The target was a DUF1652 domain-containing protein from Pseudomonas.

Target sequence: MISSLELRHIVETAFLPMRCVCAIAPNGSMTVQIFDQDTNREELTVTGIDVSGLVSARSIAALVMELKEDMRIRRLAPGRQERAFKG

Starting nanobody, numbered sequentially along the chain: DVQLVESGGGLVQPGGSLRLSCAASGRTSSLHAMGWFRQAPGKEREFIGAIRLSSGRTYYAVSEKGRFTISRDNSKNTLYLQMNSLRPEDTAVYYCAASGFSFGQHTPSYFRYWGQGTLVTVSS

Computed backbone of the complex, before any changes:
Amino acid sequence: MISSLELRHIVETAFLPMRCVCAIAPNGSMTVQIFDQDTNREELTVTGIDVSGLVSARSIAALVMELKEDMRIRRLAPGRQERAFKG
Amino acid sequence: DVQLVESGGGLVQPGGSLRLSCAASGRTSSLHAMGWFRQAPGKEREFIGAIRLSSGRTYYAVSEKGRFTISRDNSKNTLYLQMNSLRPEDTAVYYCAASGFSFGQHTPSYFRYWGQGTLVTVSS
Repeated sequence: MISSLELRHIVETAFLPMRCVCAIAPNGSMTVQIFDQDTNREELTVTGIDVSGLVSARSIAALVMELKEDMRIRRLAPGRQERAFKG
Repeated sequence: DVQLVESGGGLVQPGGSLRLSCAASGRTSSLHAMGWFRQAPGKEREFIGAIRLSSGRTYYAVSEKGRFTISRDNSKNTLYLQMNSLRPEDTAVYYCAASGFSFGQHTPSYFRYWGQGTLVTVSS
């Protein structure tokens, strides 16, 4: 069984040299924030990750791969994040 | 173009349950994520949760974990929000949203497509 401290450590180190802040709420909800090393610009923030399924190296690696893919997608089209809602 | 249509809103008593649906149509193959937001009168639009369409991984706002569940149809064209143990504070317009692009921030600015909303009123 992987502890909350181990989970945070694995995720935070997976993004070095970028600064990664991983916080786990008491109800098992995890937030991952990743900042650019040089500019400290927020590159990615994902909230609400359910840690109950993050019980193995494989499950944690899958999450890390998804987050890295999300960052790659954002880098390719950084100007697409605009508010589209009206009213 | 992607069109989103919410349904299932209505009046429900405190402690009750309600299931919202969101039908997606159009160029849905370009979508990366879908999610739910809500807006109570006089408040900012609030993230409830989202699903990554490629993997089915769900994400929930910290405050809503445990009471609300996001799921989808096997066709992946319909997103659901199951709401249990409803409280008067859950009264809001509930919006379905979709993004071809972002999981990074679950704020309104990262979702390009929006439904018109469905009203949920929790009152005795």

All structures and binding effects here were model predictions, and experiments might show otherwise.

Trial 1, a quick pass on Arg57Lys, seemed to hurt predicted binding badly. In the binder's CDR2, Arg57 had rested against target Leu63 and formed a salt bridge with Glu66. Lysine kept the charge but gave no reliable complex, suggesting that arginine's reach or broad guanidinium group mattered.

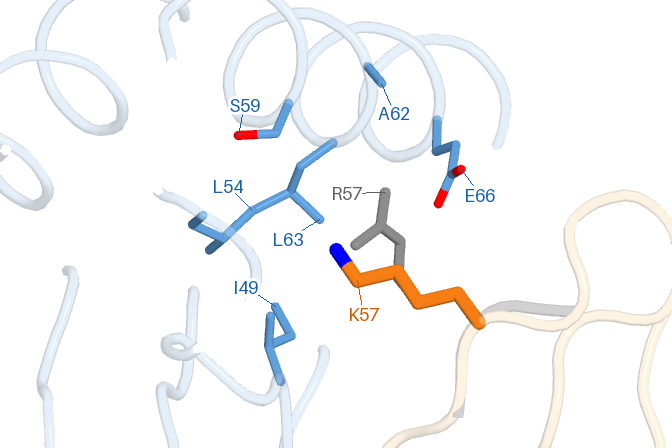
Arg57Lys overlaid on the parent pose, with the old side chain gray, the new one orange and target residues, including Leu63 and Glu66, blue. The close-ups each come from a single predicted structure, whose polar contacts are dashed; only those that persist from model to model count as bonds in the text.

In trial 2, His32Arg, applied to the parent sequence, was predicted to favor binding. This CDR1 histidine had hydrogen-bonded to target Asp70 and leaned on Ile73, whereas arginine only grazed Ile73, so the contacts did not explain the gain. The mutation was carried forward.

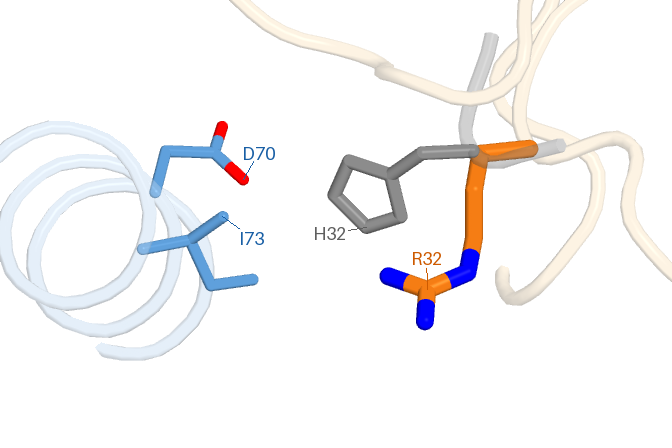
His32Arg beside target Asp70 and Ile73.

I rated Phe103Tyr+Gly104Asp, trial 3, a loser for predicted binding. In CDR3, tyrosine turned glancing contacts into packing against target Asp70, Ile73 and Arg74, but aspartate found no lasting partner where glycine had skimmed target Thr45 to Thr47. Binder Ser102 gained a hydrogen bond to target Asp70, while binder Gln105 came off target Thr45. Disturbing that strand may have outweighed the new contacts.

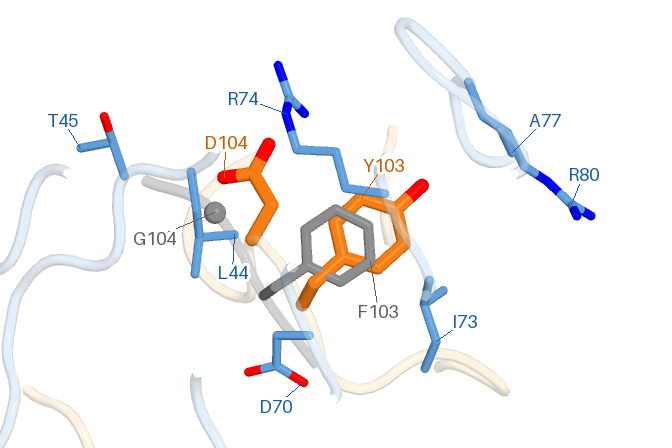
Phe103Tyr+Gly104Asp with target Thr45, Asp70, Ile73 and Arg74.

Modeling in trial 4 suggested that, upon Phe103Arg, the binder lost much of its affinity. Phenylalanine had brushed target Leu44, Asp70 and Arg74, and the variant could not be placed with confidence. Repulsion from target Arg74 was one possible cause.

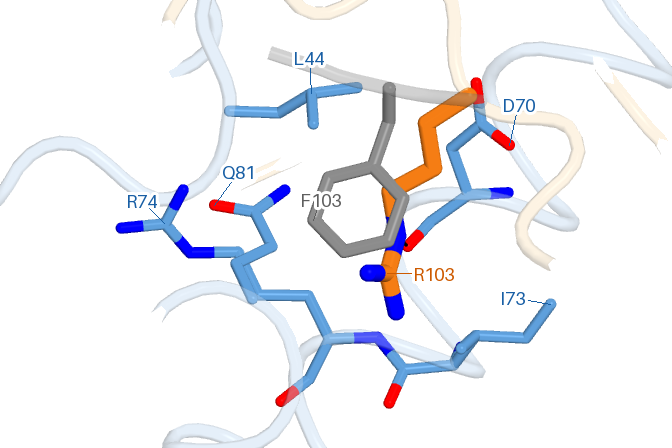
Phe103Arg near target Leu44, Asp70 and Arg74.

With Arg57Val+Ser109Ile in place for trial 5, the binder was predicted to fall far short of the parent sequence. No dependable binding mode emerged. Ser109 in CDR3 had only skirted target Glu82 to Ala84, so removing the Arg57 salt bridge to target Glu66 seemed the likelier cause, though neither mutation was tested alone.

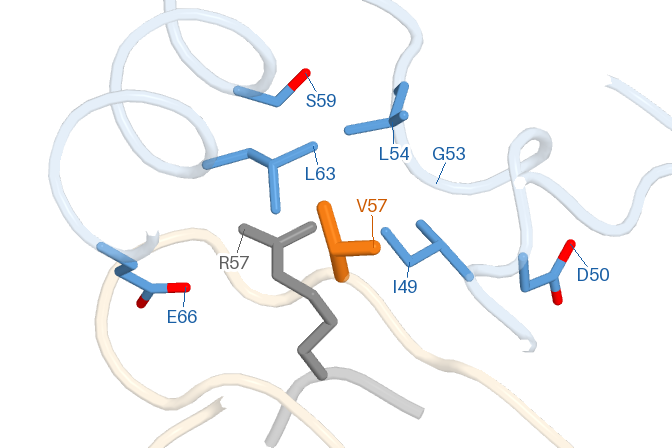
Arg57Val with target Leu63 and Glu66.

A quick pass on Gln105Arg in trial 6 seemed to help modeled binding. The CDR3 glutamine had lain against target Thr45 and Thr47, with a backbone hydrogen bond to the latter. Arginine kept the Thr45 contact and reached target Glu42, forming a salt bridge that plausibly explained the gain. Binder Lys65 also settled against target Gly28 and Ser29. Arg105 joined the parent sequence.

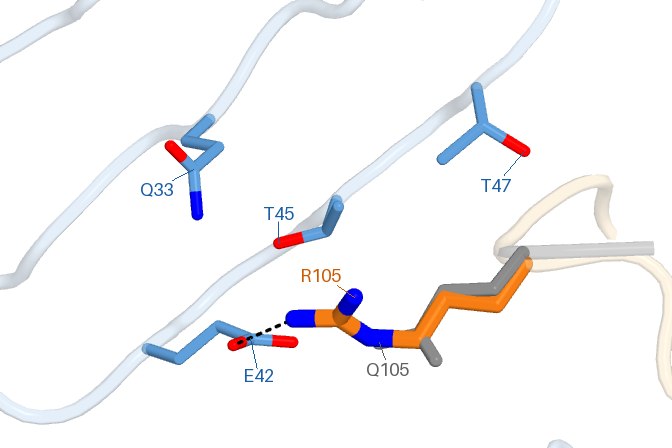
Gln105Arg among target Gln33, Glu42, Thr45 and Thr47.

Applied in trial 7, Arg57Ser+Phe103Trp strongly disfavored computed binding. Arg57 had engaged target Leu63 and Glu66, and Phe103 had rested on target Asp70, but the variant's placement was uncertain. Serine could not keep the salt bridge, and tryptophan may have crowded the target helix.

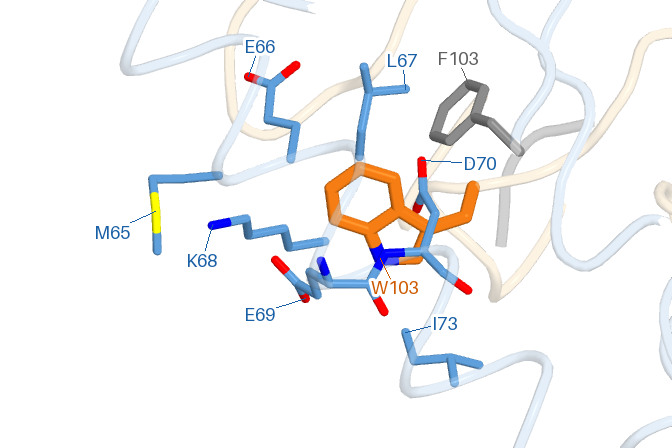
Phe103Trp overlaid on the parent pose near target Glu66, Asp70 and Ile73.

I called Arg105His+Tyr110Ser, trial 8, a heavy loser for predicted binding. Histidine stayed against target Thr45 but reduced the Glu42 salt bridge to a hydrogen bond. CDR3 position 110 traded a faint contact with target Gln81 for one with Arg80, and binder Thr58 and Tyr60 lost their hold on target Asp50. The missing charge may have contributed, although the paired mutations left that unresolved.

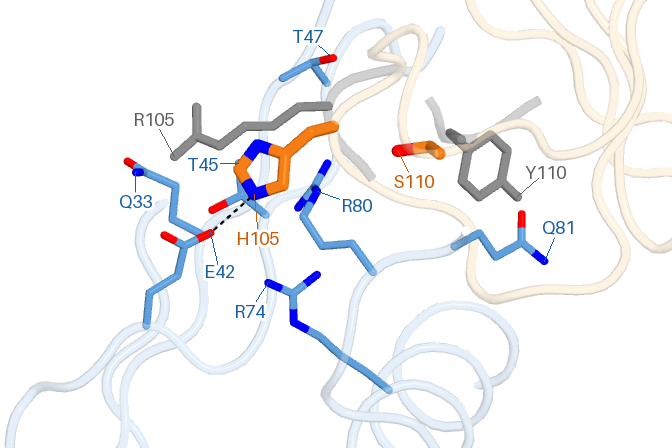
Arg105His+Tyr110Ser with target Glu42, Thr45, Arg80 and Gln81.

Upon Thr58Asn in trial 9, modeling suggested that the binder roughly retained its affinity. This CDR2 position kept its backbone pairing with target Asp50 but lost its other hydrogen bond there. Binder Phe103 and His106 gained hydrogen bonds to target Asp70 and Thr47, respectively, while binder Lys65 left target Ser29. The backbone pairing seemed to matter more than the threonine hydroxyl. The parent sequence kept Thr58.

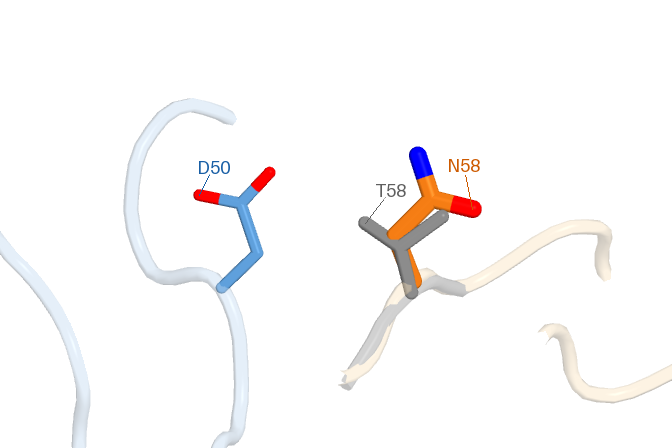
Thr58Asn beside target Asp50.

Carrying Tyr59Ser in trial 10, the binder greatly underperformed the parent sequence in the predictions. The CDR2 ring had covered target Val46, Gly48 and Ile49. Serine was probably too small and polar for this hydrophobic patch, and no convincing complex formed.

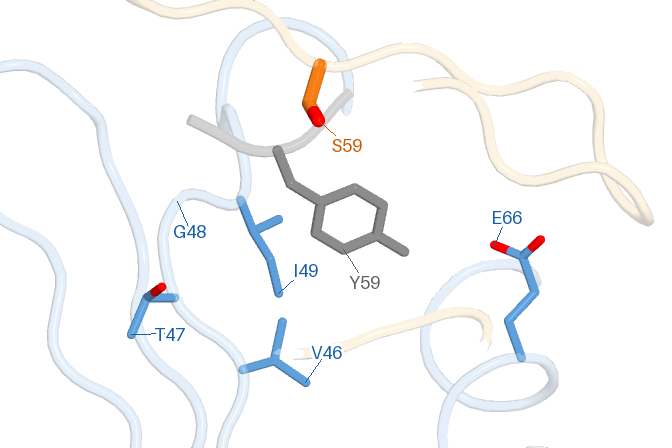
Tyr59Ser against target Val46, Gly48 and Ile49.

Trial 11, a quick look at Arg52Lys, indicated much poorer predicted binding. Arg52 in CDR2 had formed salt bridges with both target Glu66 and Asp70, whereas the lysine variant had no well-defined position. A single amine presumably could not span the two carboxylates as guanidinium had.

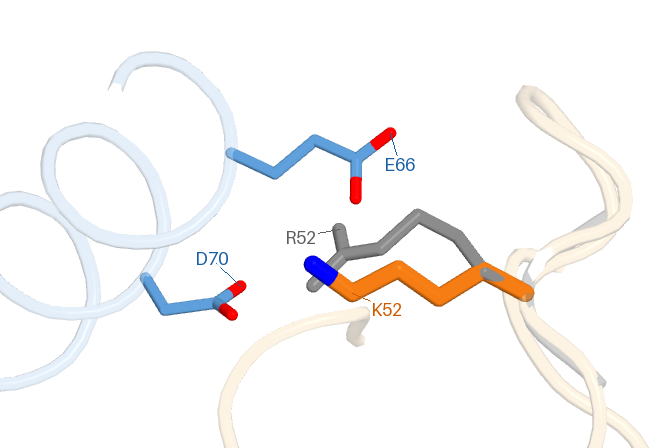
Arg52Lys overlaid on the parent pose beside target Glu66 and Asp70.

Applied to the parent sequence in trial 12, Phe101Asp+Tyr110Ser favored predicted binding. CDR3 position 101 exchanged packing against target Ile73 and Arg80 for a salt bridge with Arg80, while position 110 still only grazed target Gln81. Binder Phe103 gained a backbone hydrogen bond to target Asp70, and binder Lys65 lost its hydrogen bond to target Asn27 and its packing against Ser29. The new charge pair was a plausible explanation, but Asp101 was not tested alone. Both mutations were kept.

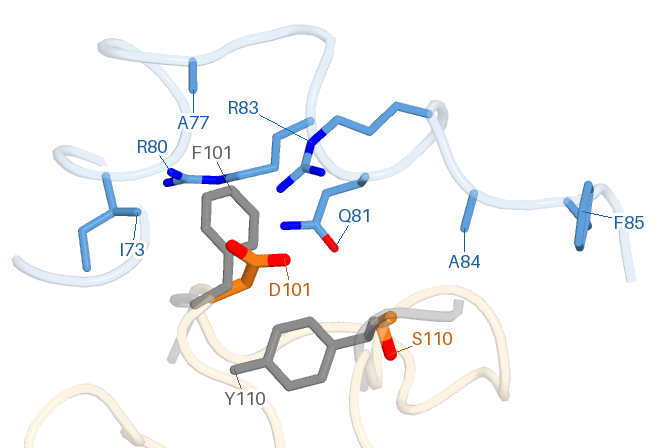
Phe101Asp+Tyr110Ser with target Ile73, Arg80 and Gln81.

I judged Arg57Trp, trial 13, a severe loser for modeled binding. Arginine's contacts with target Leu63 and Glu66 gave way to an unreliable fit. Aromatic bulk apparently could not replace a side chain that supplied both packing and charge.

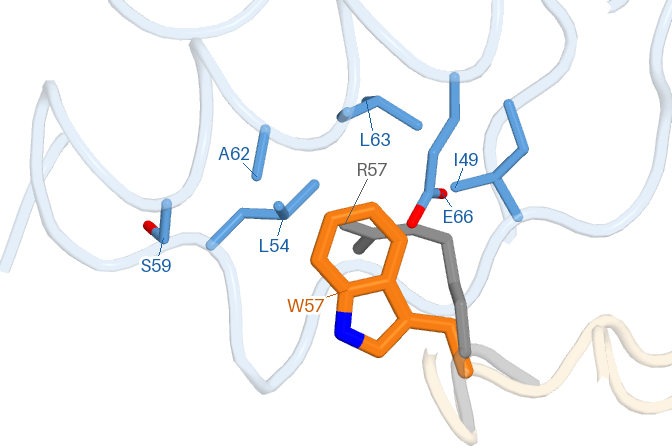
Arg57Trp overlaid on the parent pose near target Leu63 and Glu66.

Modeling of Ser102Asp+Gly104Ser in trial 14 suggested a large loss of affinity. Ser102 had sat against target Asp70 and Ile73, and Gly104 had paired backbones with target Thr47. Both replacements turned to target Arg74, aspartate through a salt bridge and serine through a hydrogen bond. Binder Arg105 ended up near that same positive charge, while binder Arg32, Arg57 and Phe103 lost helix contacts. The new salt bridge seemed to come at the cost of a displaced loop.

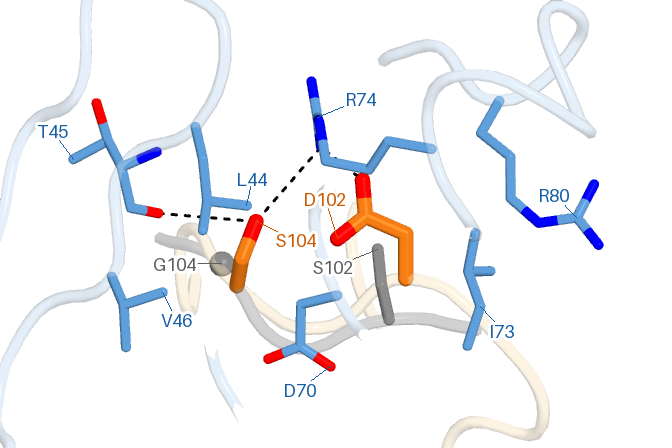
Ser102Asp+Gly104Ser with target Thr45, Asp70, Ile73 and Arg74.

With Thr58Val+Arg105Phe in trial 15, the binder was expected to trail the parent sequence by a wide margin. No trustworthy complex was obtained. Valine lacked a hydroxyl for target Asp50, and phenylalanine lacked a charge for target Glu42, so either loss could have contributed.

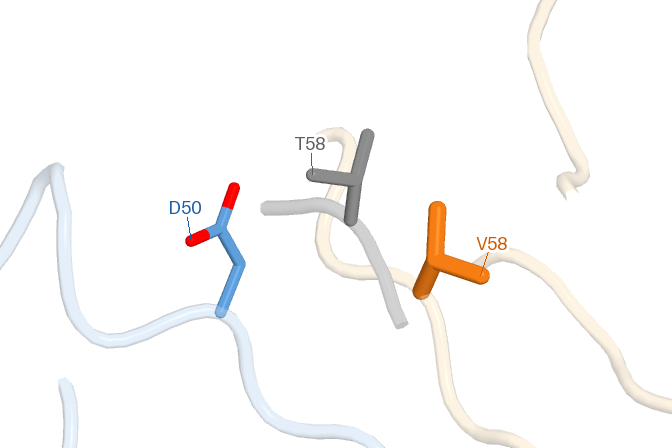
Thr58Val beside target Asp50.

A quick pass on Ser102Leu in trial 16 seemed to hurt computed binding. Leucine leaned on target Arg74 instead of Asp70 and Ile73. Binder Lys65 regained its hydrogen bond to target Asn27, but binder Phe103 lost its backbone bond to target Asp70. A small residue probably let CDR3 sit closer to the helix.

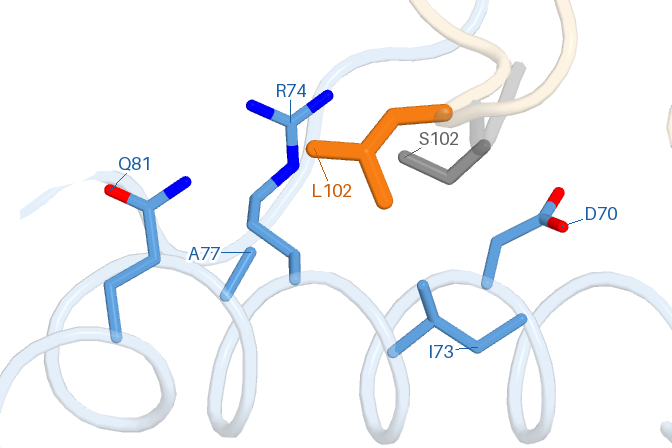
Ser102Leu near target Asp70, Ile73 and Arg74.

Introduced in trial 17, Arg57Asp sharply disfavored predicted binding. A short acid replaced the arginine that had reached target Leu63 and Glu66, and the binder found no clear seat. Repulsion from Glu66 likely compounded the loss of the salt bridge.

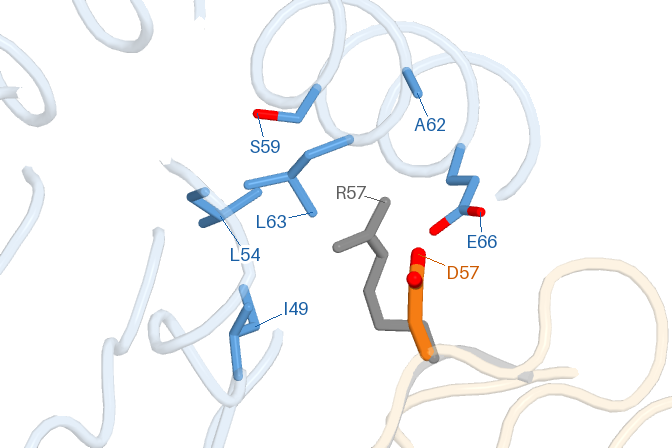
Arg57Asp overlaid on the parent pose near target Leu63 and Glu66.

I marked Tyr59Ser, repeated on the updated parent sequence in trial 18, as a major loser for predicted binding. Without the ring over target Val46, Gly48 and Ile49, the complex was again uncertain. The intervening CDR3 mutations apparently could not compensate.

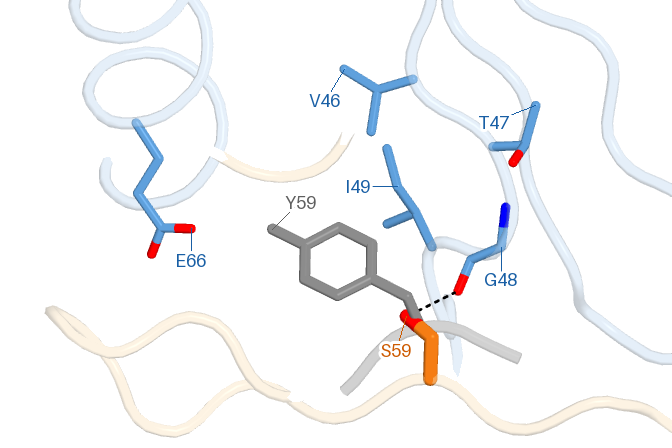
Tyr59Ser with target Val46, Gly48 and Ile49.

Upon Arg52Asn+Tyr59Leu in trial 19, modeling suggested a steep drop in affinity. Asparagine could not keep the salt bridges to target Glu66 and Asp70, and leucine offered no flat ring for target Val46, Gly48 and Ile49. No credible arrangement remained, and the two effects could not be separated.

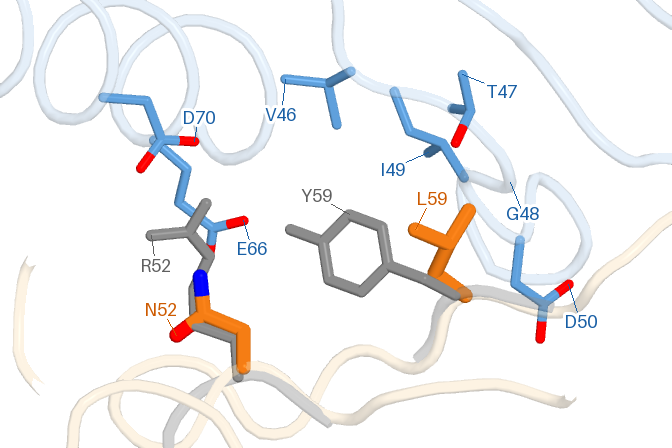
Arg52Asn+Tyr59Leu overlaid on the parent pose with target Val46, Gly48, Ile49, Glu66 and Asp70.

The best design carried His32Arg+Phe101Asp+Gln105Arg+Tyr110Ser, had a confidently modeled interface and was predicted to bind far better than the start.

Final sequence: DVQLVESGGGLVQPGGSLRLSCAASGRTSSLRAMGWFRQAPGKEREFIGAIRLSSGRTYYAVSEKGRFTISRDNSKNTLYLQMNSLRPEDTAVYYCAASGDSFGRHTPSSFRYWGQGTLVTVSS

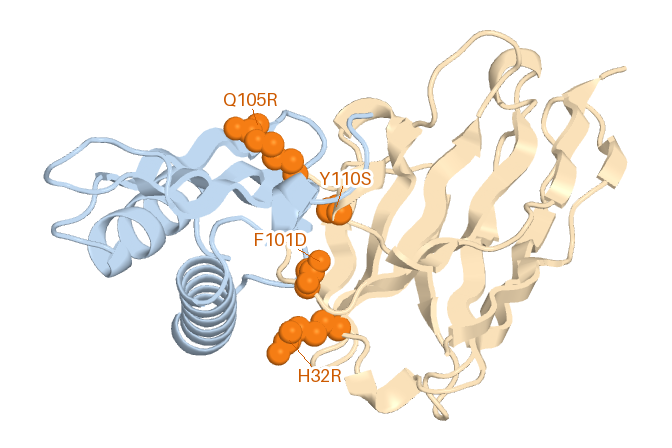
The final complex, with the target pale blue, the binder pale orange and side chains that differ from the start as orange spheres.

Overall, the predictions favored a binder anchored through CDR2, with Arg52 and Arg57 facing the acidic target helix around Glu66 and Asp70, and the Tyr59 ring covering target Val46, Gly48 and Ile49. Binder Thr58, Tyr60 and Gly104 paired backbones with target Asp50, Gly48 and Thr47, respectively. Around this core, the preferred designs matched charges, placing Arg105 by target Glu42 and Asp101, introduced together with Ser110, by target Arg80. They also kept small residues at binder positions 102 and 104, phenylalanine at 103 and, for unclear reasons, arginine at 32. The predictions argued against replacing either CDR2 arginine, even with lysine, removing the Tyr59 ring, putting a positive charge at 103, or gaining contacts with target Arg74 at the expense of CDR3's backbone hydrogen bonds.